The target is a DUF6883 domain-containing protein from Cytophagales: MRLPPPYLITESKLTGYLLKFRDQDDKSNYLGQAGYTLDNWELLLADLLRLVETNDAVLDKPSVYGQSYQVIGELTGPTGRKLSVKTIWMLDIDEEKTKFITLYPNK

The starting design is an 86-residue minibinder: SKKEYLEALDIFEKAIKEGKLSSEVIDLLFITFYLILKNGKFKDAEDFINKMKKTVEENKDKLTEDQKKELEEVIKMMEEELKEKQ

In silico complex, binder last:
């Protein structure tokens, strides 16, 4: 099943969380292996939009508040390095949008 | 439900106390918060944020400076999202 457009990925999620350097358990270091940085954050945005548009979603853990979805796919960064990622999305019923929540490495 | 998000907050507090705060715990907090928010439970979302803040304050001696800065940014993102939805 493909998640329906439009897709919403906020700048603050990319520049303030995913690509922000941390000393421990650093998503920015992981994404940096493929060349994603704060300076080129729009490339990550474009690649995540492509990922959700071109890969099937599966149900994530159910909740009384609603349903999140997993979309597993590959990011090919500016360096050509490929990262296999699991992305988490929610359907925003009120605004009829598919919202990006987070990503982490796909084991 | 209120019990569901209290479980995420308990996981958060335990992770801080055990020195095991990780991006997986932060992701759980984001997922939980956005589920509350998208279900229109704005008072519960505010309560979730306030409980996160209290947990950080009460356990700040167990957090590194980098961890405190990260949690402040996460809380700020959640506050901005709540404001935008109202």
């Amino acid at each position: 099943m493909r998640l329906p457009p439009p897709y919403l990925i906020t700048e603050s999620k990319l520049t303030g969380y995913l690509l922000k350097f941390r000393d421990q358990d650093d998503k920015s270091n992981y994404l940096g292996q493929a060349g994603y940085t704060l300076d080129n954050w729009e490339l990550l945005l474009a690649d995540l939009l492509r990922l959700v548009e071109t890969n099937d979603a599966v149900l994530d853990k159910p909740s009384v508040y609603g349903q999140s979805y997993q979309v597993i796919g590959e990011l090919t960064g500016p360096t050509g390095r490929k990262l296999s990622v699991k992305t988490i999305w929610m359907l925003d019923i009120d605004e009829e949008k598919t919202k990006f929540i987070t990503l982490y490495p796909n084991k | 439900s209120k019990k569901e998000y209290l479980e995420a907050l308990d996981i958060f507090e335990k992770a801080i106390k055990e020195g095991k705060l990780s991006s997986e715990v932060i992701d759980l907090l984001f997922i939980t918060f956005y589920l509350i928010l998208k279900n229109g439970k704005f008072k519960d979302a505010e309560d979730f944020i306030n409980k996160m803040k209290k947990t950080v304050e009460e356990n700040k001696d167990k957090l590194t400076e980098d961890q405190k800065k990260e949690l402040e940014e996460v809380i700020k993102m959640m506050e901005e999202e709540l404001k935008e939805k109202q």

The binder's second helix lies across the site, from target Asp25, Lys27 and Tyr17, over the strand residues Ile88, Met90, Ile101 and Thr102, to a loop carrying Tyr65. Its first helix also meets that loop, while its fourth faces target Gly16 and charged residues such as Lys20, Arg22 and Lys99. All structures and binding effects here come from calculation, not experiment.

Each variant is made from the baseline, the best design so far, and compared with it. Every swap is in the binder.

## Position 30

What happens on changing phenylalanine 30 to tryptophan? The variant is far inferior by the score. Phe30, in the second helix, rests against target Tyr17, and with tryptophan the binder has no reliable predicted placement. The larger double ring may not fit the space.

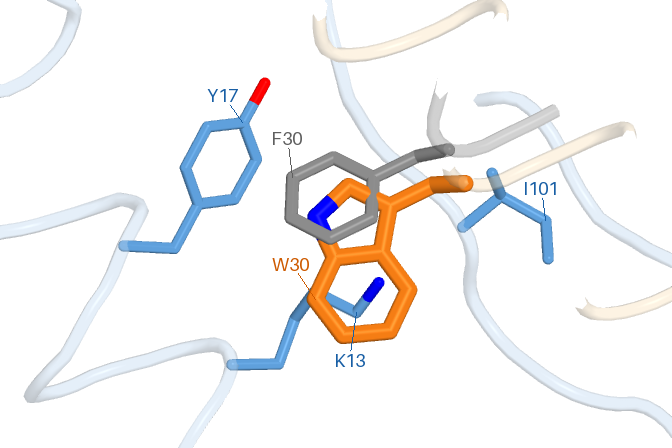
Phenylalanine 30 (gray) to tryptophan (orange), with target Lys13, Tyr17 and Ile101 in blue. Dashes in these pictures mark polar contacts in a single prediction; the description keeps to bonds found in a majority of the models.

## Positions 24 and 77

How does the design take glutamate 24 to serine together with methionine 77 to threonine? By the score, the pair is inferior. In the baseline, Glu24 of the second helix only grazes target Asp25, while Met77 of the fourth lies against target Gly16. The variant's position on the target is uncertain, and neither swap can be blamed alone.

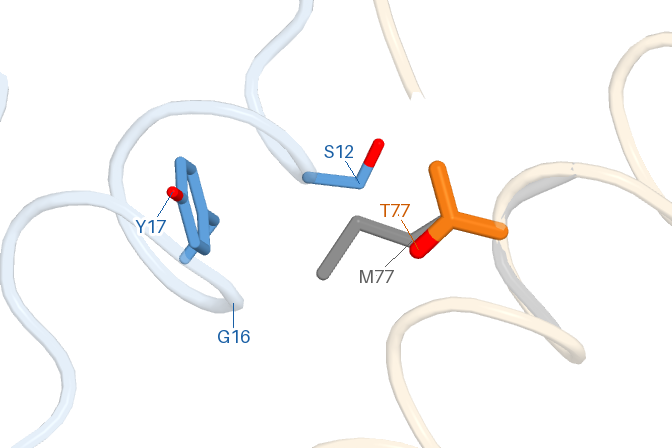
Methionine 77 to threonine, overlaid on the baseline pose, near target Ser12, Gly16 and Tyr17.

## Positions 70 and 77

What about glutamate 70 to aspartate with methionine 77 to phenylalanine, both in the fourth helix? This combination is far inferior by the score. Baseline Glu70 forms a salt bridge with target Arg22, and Met77 covers target Gly16, but the variant yields no dependable complex. Aspartate's shorter reach, phenylalanine's rigid bulk, or both could be responsible.

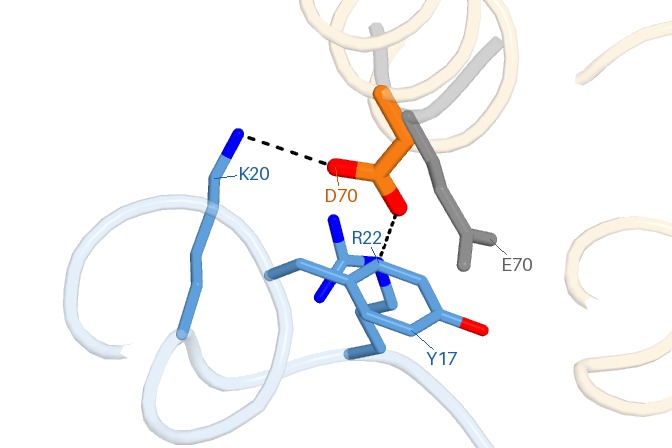
Glutamate 70 to aspartate, with target Tyr17, Lys20 and Arg22.

## Position 30

What follows from changing phenylalanine 30 to alanine? The result is far inferior by the score. The ring that meets target Tyr17 is gone, and the binder cannot be placed with confidence. A methyl group probably leaves too much of that surface uncovered.

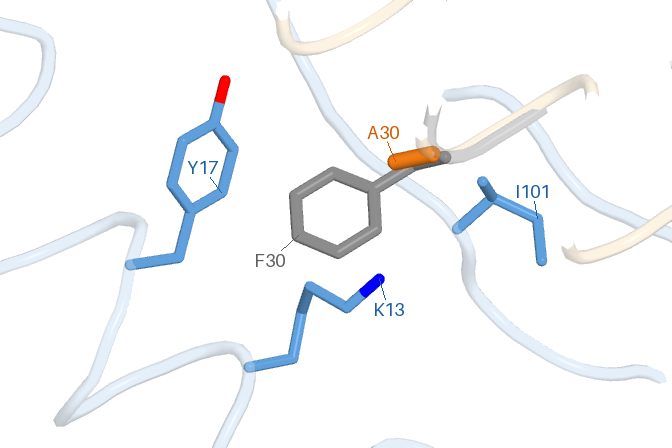
Phenylalanine 30 to alanine, overlaid on the baseline pose, near target Lys13, Tyr17 and Ile101.

## Position 30

And phenylalanine 30 to histidine? It too is far inferior by the score, with no trustworthy arrangement on the target. Histidine offers target Tyr17 a ring, but a smaller, more polar one. Together, the three replacements suggest that both the size and the nonpolar character of phenylalanine matter.

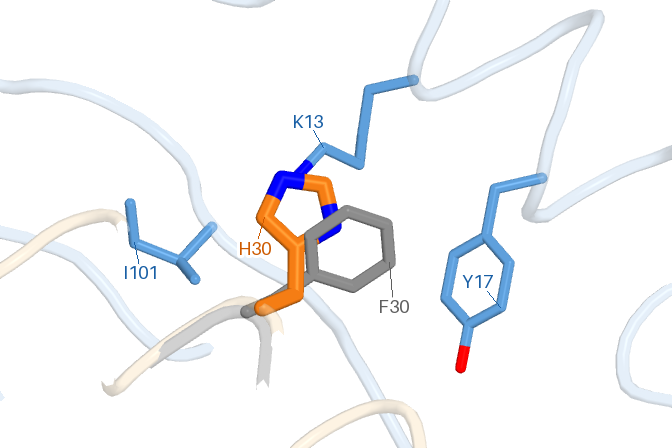
Phenylalanine 30 to histidine, overlaid on the baseline pose, near target Lys13, Tyr17 and Ile101.

## Position 39

How does asparagine 39 to alanine fare? It is superior by the score and becomes the baseline. Both side chains sit against target Tyr65 from the second helix, so the contacts alone do not explain the gain. Alanine favors helices and may also avoid the cost of partly burying a polar amide.

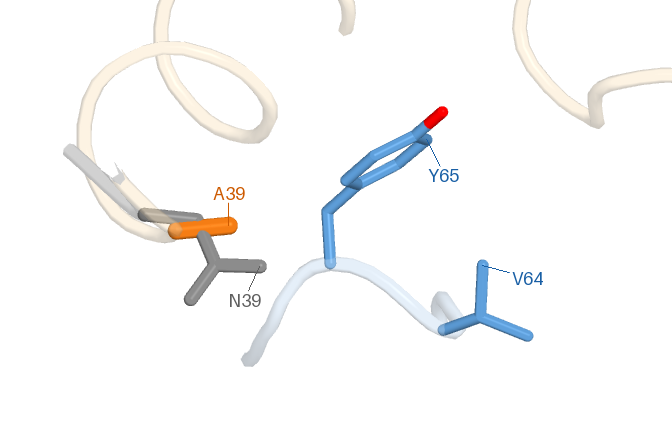
Asparagine 39 to alanine, beside target Val64 and Tyr65.

## Position 4

What is the effect of glutamate 4 to leucine, in the first helix? The score marks it as inferior. Glu4 touches target Ser63 and Val64, hydrogen bonding to the serine and to the valine's backbone. Leucine lies against target Val64 and Tyr65, but its side chain cannot make those bonds. Elsewhere, binder Leu35 gains contact with target Tyr65, while binder Asp44 loses its hydrogen bond to it. The added packing apparently does not repay the lost polar contacts.

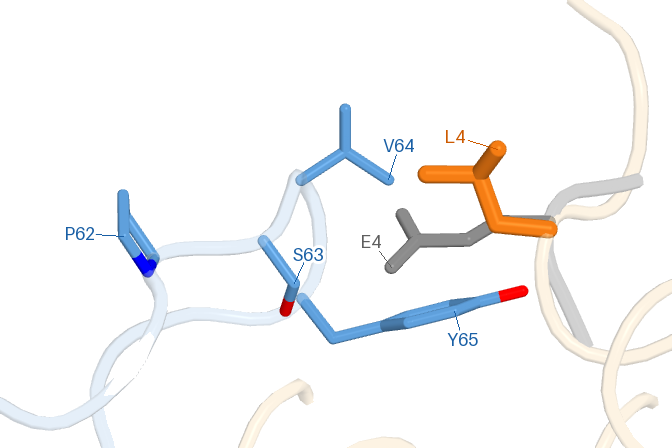
Glutamate 4 to leucine, with target Pro62, Ser63, Val64 and Tyr65.

## Position 38

What comes of changing lysine 38 to phenylalanine? Far superior by the score, this variant becomes the baseline, with Ala39 retained. Lys38, near the end of the second helix, hydrogen bonds to the backbone of target Leu91. Phe38 gives that up and settles against target Met90, Asp92 and Lys99. A ring plausibly suits the methionine and the hydrocarbon stretch of the lysine, and the swap removes a positive charge near target Lys99.

The fourth helix also gains contacts: binder Asp66 touches target Arg22 and hydrogen bonds to the backbone of target Asp23, and binder Glu73 forms a salt bridge with that same arginine.

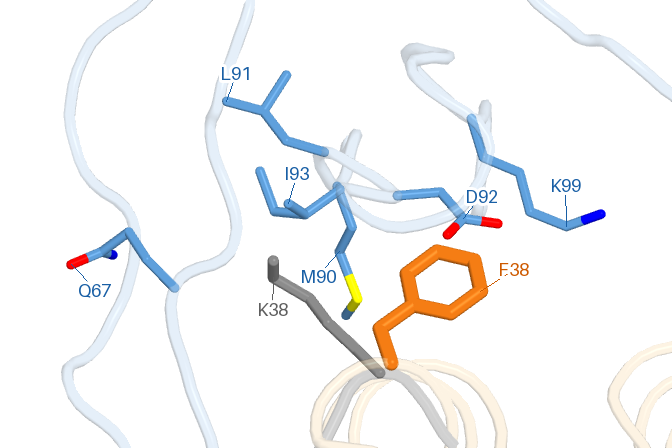
Lysine 38 to phenylalanine, among target residues including Met90, Leu91, Asp92 and Lys99.

## Position 35

How does leucine 35 to glycine compare? It is inferior by the score. From the second helix, Leu35 reaches target Ser63, Gly66, Gln67 and Met90, whereas glycine makes only a backbone-to-backbone hydrogen bond with target Gly66. Binder Glu4 and Ile31 also lose their packing against target Ser63 and Met90, respectively, and binder Asp44 loses its bond to target Tyr65. Glycine likely leaves a gap and loosens the helix.

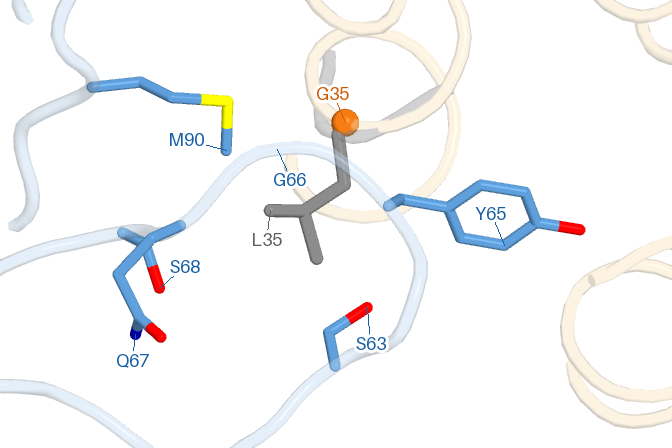
Leucine 35 to glycine, near target Ser63, Gly66, Gln67 and Met90.

## Position 27

Does changing aspartate 27 to glutamate matter? Yes, the variant is far inferior by the score. Asp27, in the second helix, hydrogen bonds to target Tyr17 and Thr102 and forms a salt bridge with target Lys27. Glutamate keeps the charge, yet no convincing complex is predicted. Its extra methylene may carry the carboxylate beyond the spot where these partners converge.

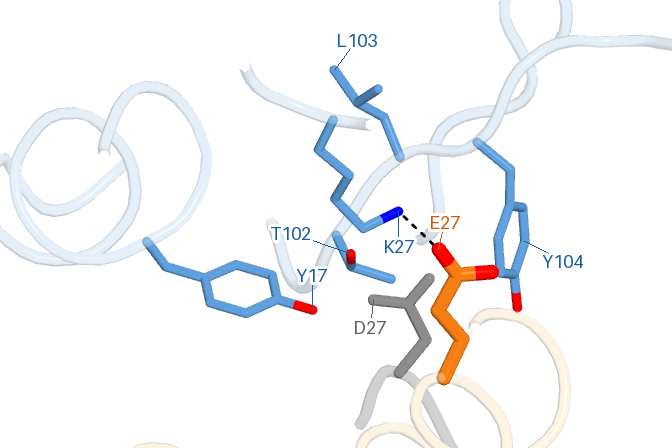
Aspartate 27 to glutamate, facing target Tyr17, Lys27 and Thr102.

## Position 85

What does lysine 85 to histidine do at the end of the fourth helix? The design comes out inferior by the score. Lys85 forms a salt bridge with target Asp92, while histidine merely brushes target Asp92 and Glu95. The bridge from binder Glu73 to target Arg22 also disappears. Shorter and mostly uncharged, histidine seems a poorer match for this acidic patch.

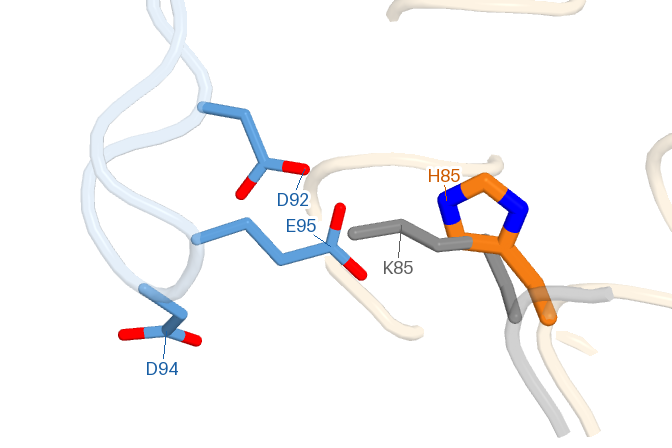
Lysine 85 to histidine, with target Asp92, Asp94 and Glu95.

## Positions 34 and 70

What if tyrosine 34 to alanine is paired with glutamate 70 to glutamine? The pair is superior by the score, and both swaps join Phe38 and Ala39 in the baseline. Tyr34, in the second helix, spans target Met90, Lys99 and Ile101, of which alanine reaches only Ile101. Gln70 stays against target Arg22 but lacks glutamate's salt bridge. Binder Asp66 now bridges to that arginine, and binder Ile31 trades contact with target Met90 for target Thr102.

A smaller residue at 34 may let the helix seat differently, while Asp66 may make up for the charge lost at 70. Neither swap is tested alone, so the gain belongs to the pair.

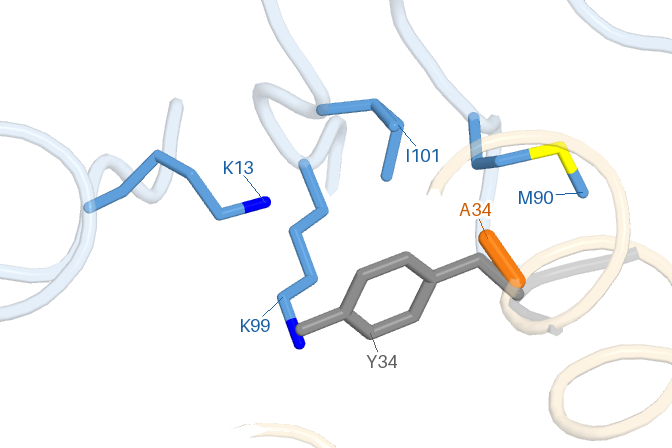
Tyrosine 34 to alanine, with target Lys13, Met90, Lys99 and Ile101.

## Positions 23 and 81

How do serine 23 to asparagine and glutamate 81 to methionine perform together? By the score they are far inferior. Ser23, in the second helix, hydrogen bonds to target Asp25 and touches target Lys27, while Glu81, in the fourth, forms a salt bridge with target Lys99. The variant's placement is too uncertain to read new contacts. Asparagine may crowd the first site and methionine cannot pair charges at the second, but their effects cannot be separated.

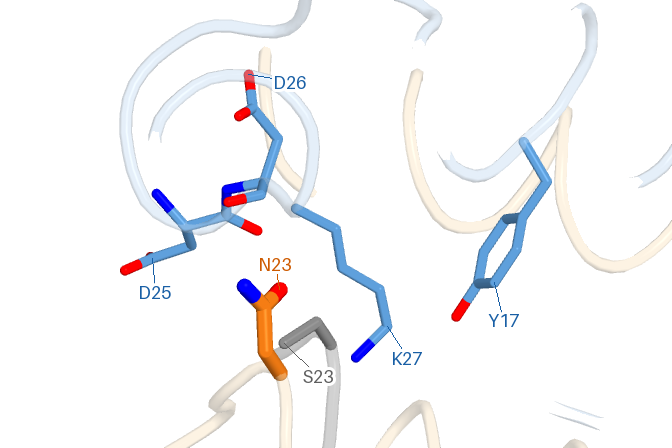
Serine 23 to asparagine, near target Tyr17, Asp25, Asp26 and Lys27.

## Position 36

Where does isoleucine 36 to histidine leave the design? It ends up far inferior by the score. Ile36, in the second helix, presses against target Tyr65, which histidine hardly reaches. Binder Glu4 also loses its packing with target Ser63 and Val64 and its bond to the Val64 backbone. A nonpolar side chain here may help hold the whole target loop against the binder.

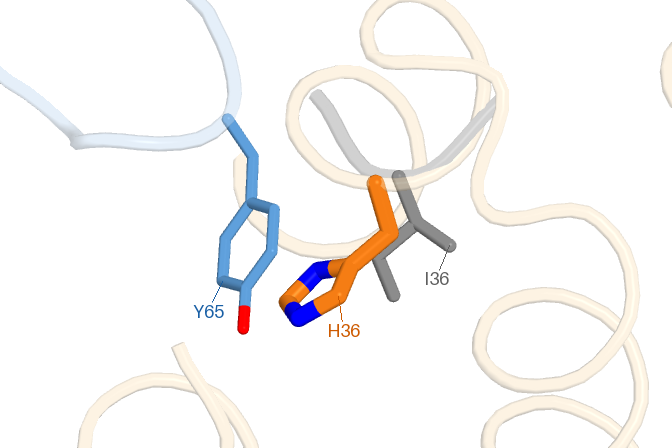
Isoleucine 36 to histidine, beside target Tyr65.

## Position 77

What happens with methionine 77 to asparagine alone? The score rates it far inferior. Met77 lies over target Gly16, whereas asparagine makes only a glancing contact with target Ser12. Because glycine has no side chain, it leaves a stretch of helix exposed, which a long, flexible, nonpolar residue probably covers well. The earlier threonine and phenylalanine variants fit this reading, though each carries a second swap.

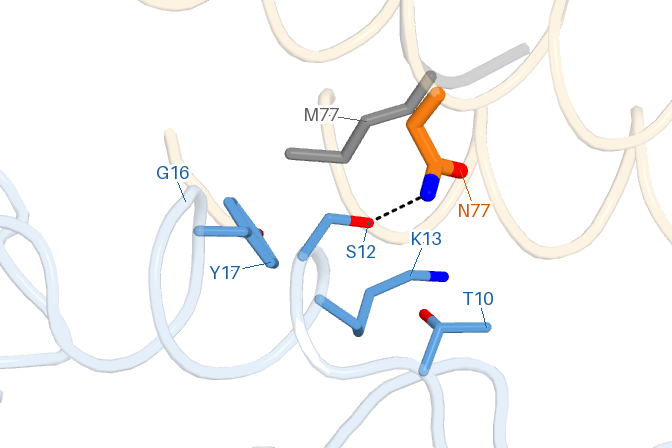
Methionine 77 to asparagine, near target Ser12, Lys13, Gly16 and Tyr17.

## Position 34

How does the design respond to alanine 34 to valine? It is far inferior by the score. Ala34 touches target Ile101, and with valine no secure placement emerges. Size alone is an incomplete explanation, since earlier baselines accommodate tyrosine. Valine branches right next to the backbone, which may crowd this contact and is less favorable in a helix.

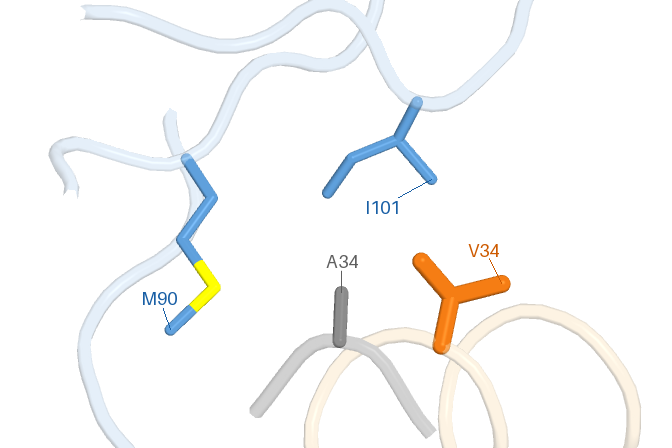
Alanine 34 to valine, with target Met90 and Ile101.

## Positions 5 and 27

What results from tyrosine 5 to valine plus aspartate 27 to tryptophan? This variant is far inferior by the score. In the baseline, Tyr5 of the first helix leans on target Tyr65, and Asp27 links target Tyr17, Lys27 and Thr102. The new contacts cannot be predicted reliably. A bulky, uncharged ring probably disrupts the polar cluster, although the loss of the tyrosine may contribute too.

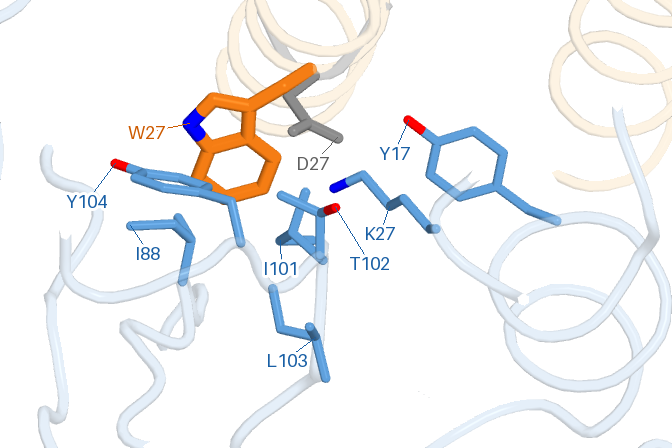
Aspartate 27 to tryptophan, overlaid on the baseline pose, near target Tyr17, Lys27 and Thr102.

## The design and its target

The best design overall is: SKKEYLEALDIFEKAIKEGKLSSEVIDLLFITFALILFAGKFKDAEDFINKMKKTVEENKDKLTEDQKKQLEEVIKMMEEELKEKQ

It carries tyrosine 34 to alanine, lysine 38 to phenylalanine, asparagine 39 to alanine and glutamate 70 to glutamine. It is far superior to the start by the score, and its interface is predicted with confidence.

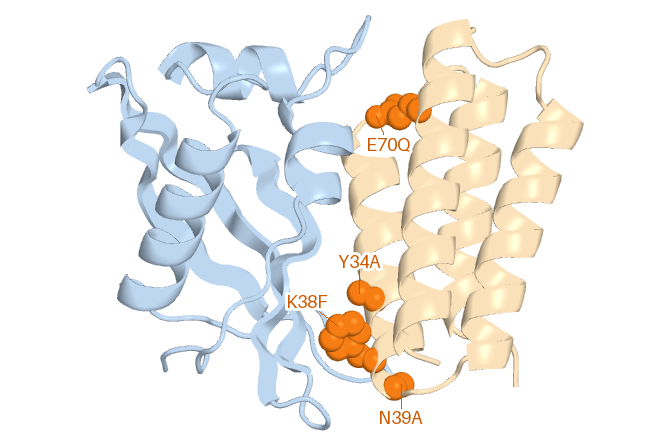
The whole final complex, with the target pale blue, the binder pale orange and the side chains that differ from the start as orange spheres.

The predictions favor a second helix that is polar at one end of the site and nonpolar along the rest. They call for a short acid at binder position 27, among target Tyr17, Lys27 and Thr102, and phenylalanine at 30, against target Tyr17. Farther along, they favor leucine at 35 and phenylalanine at 38 around target Met90, with isoleucine at 36 and alanine at 39 against target Tyr65. Alanine at 34 is favored in combination with glutamine at 70.

Around that helix, the predictions prefer binder Glu4 hydrogen bonding to the target loop, binder Met77 covering target Gly16, and binder Lys85 pairing with target Asp92. Binder Ser23 and Glu81 are worth keeping, though they are tested only together.

The swaps to avoid, by these predictions, put polar residues on the nonpolar contacts at 30, 36 and 77, remove the side chain at 35, place valine at 34, or drop the charges at 4 and 85. Even a close chemical relative, such as glutamate at 27 or tryptophan at 30, can sharply weaken predicted binding.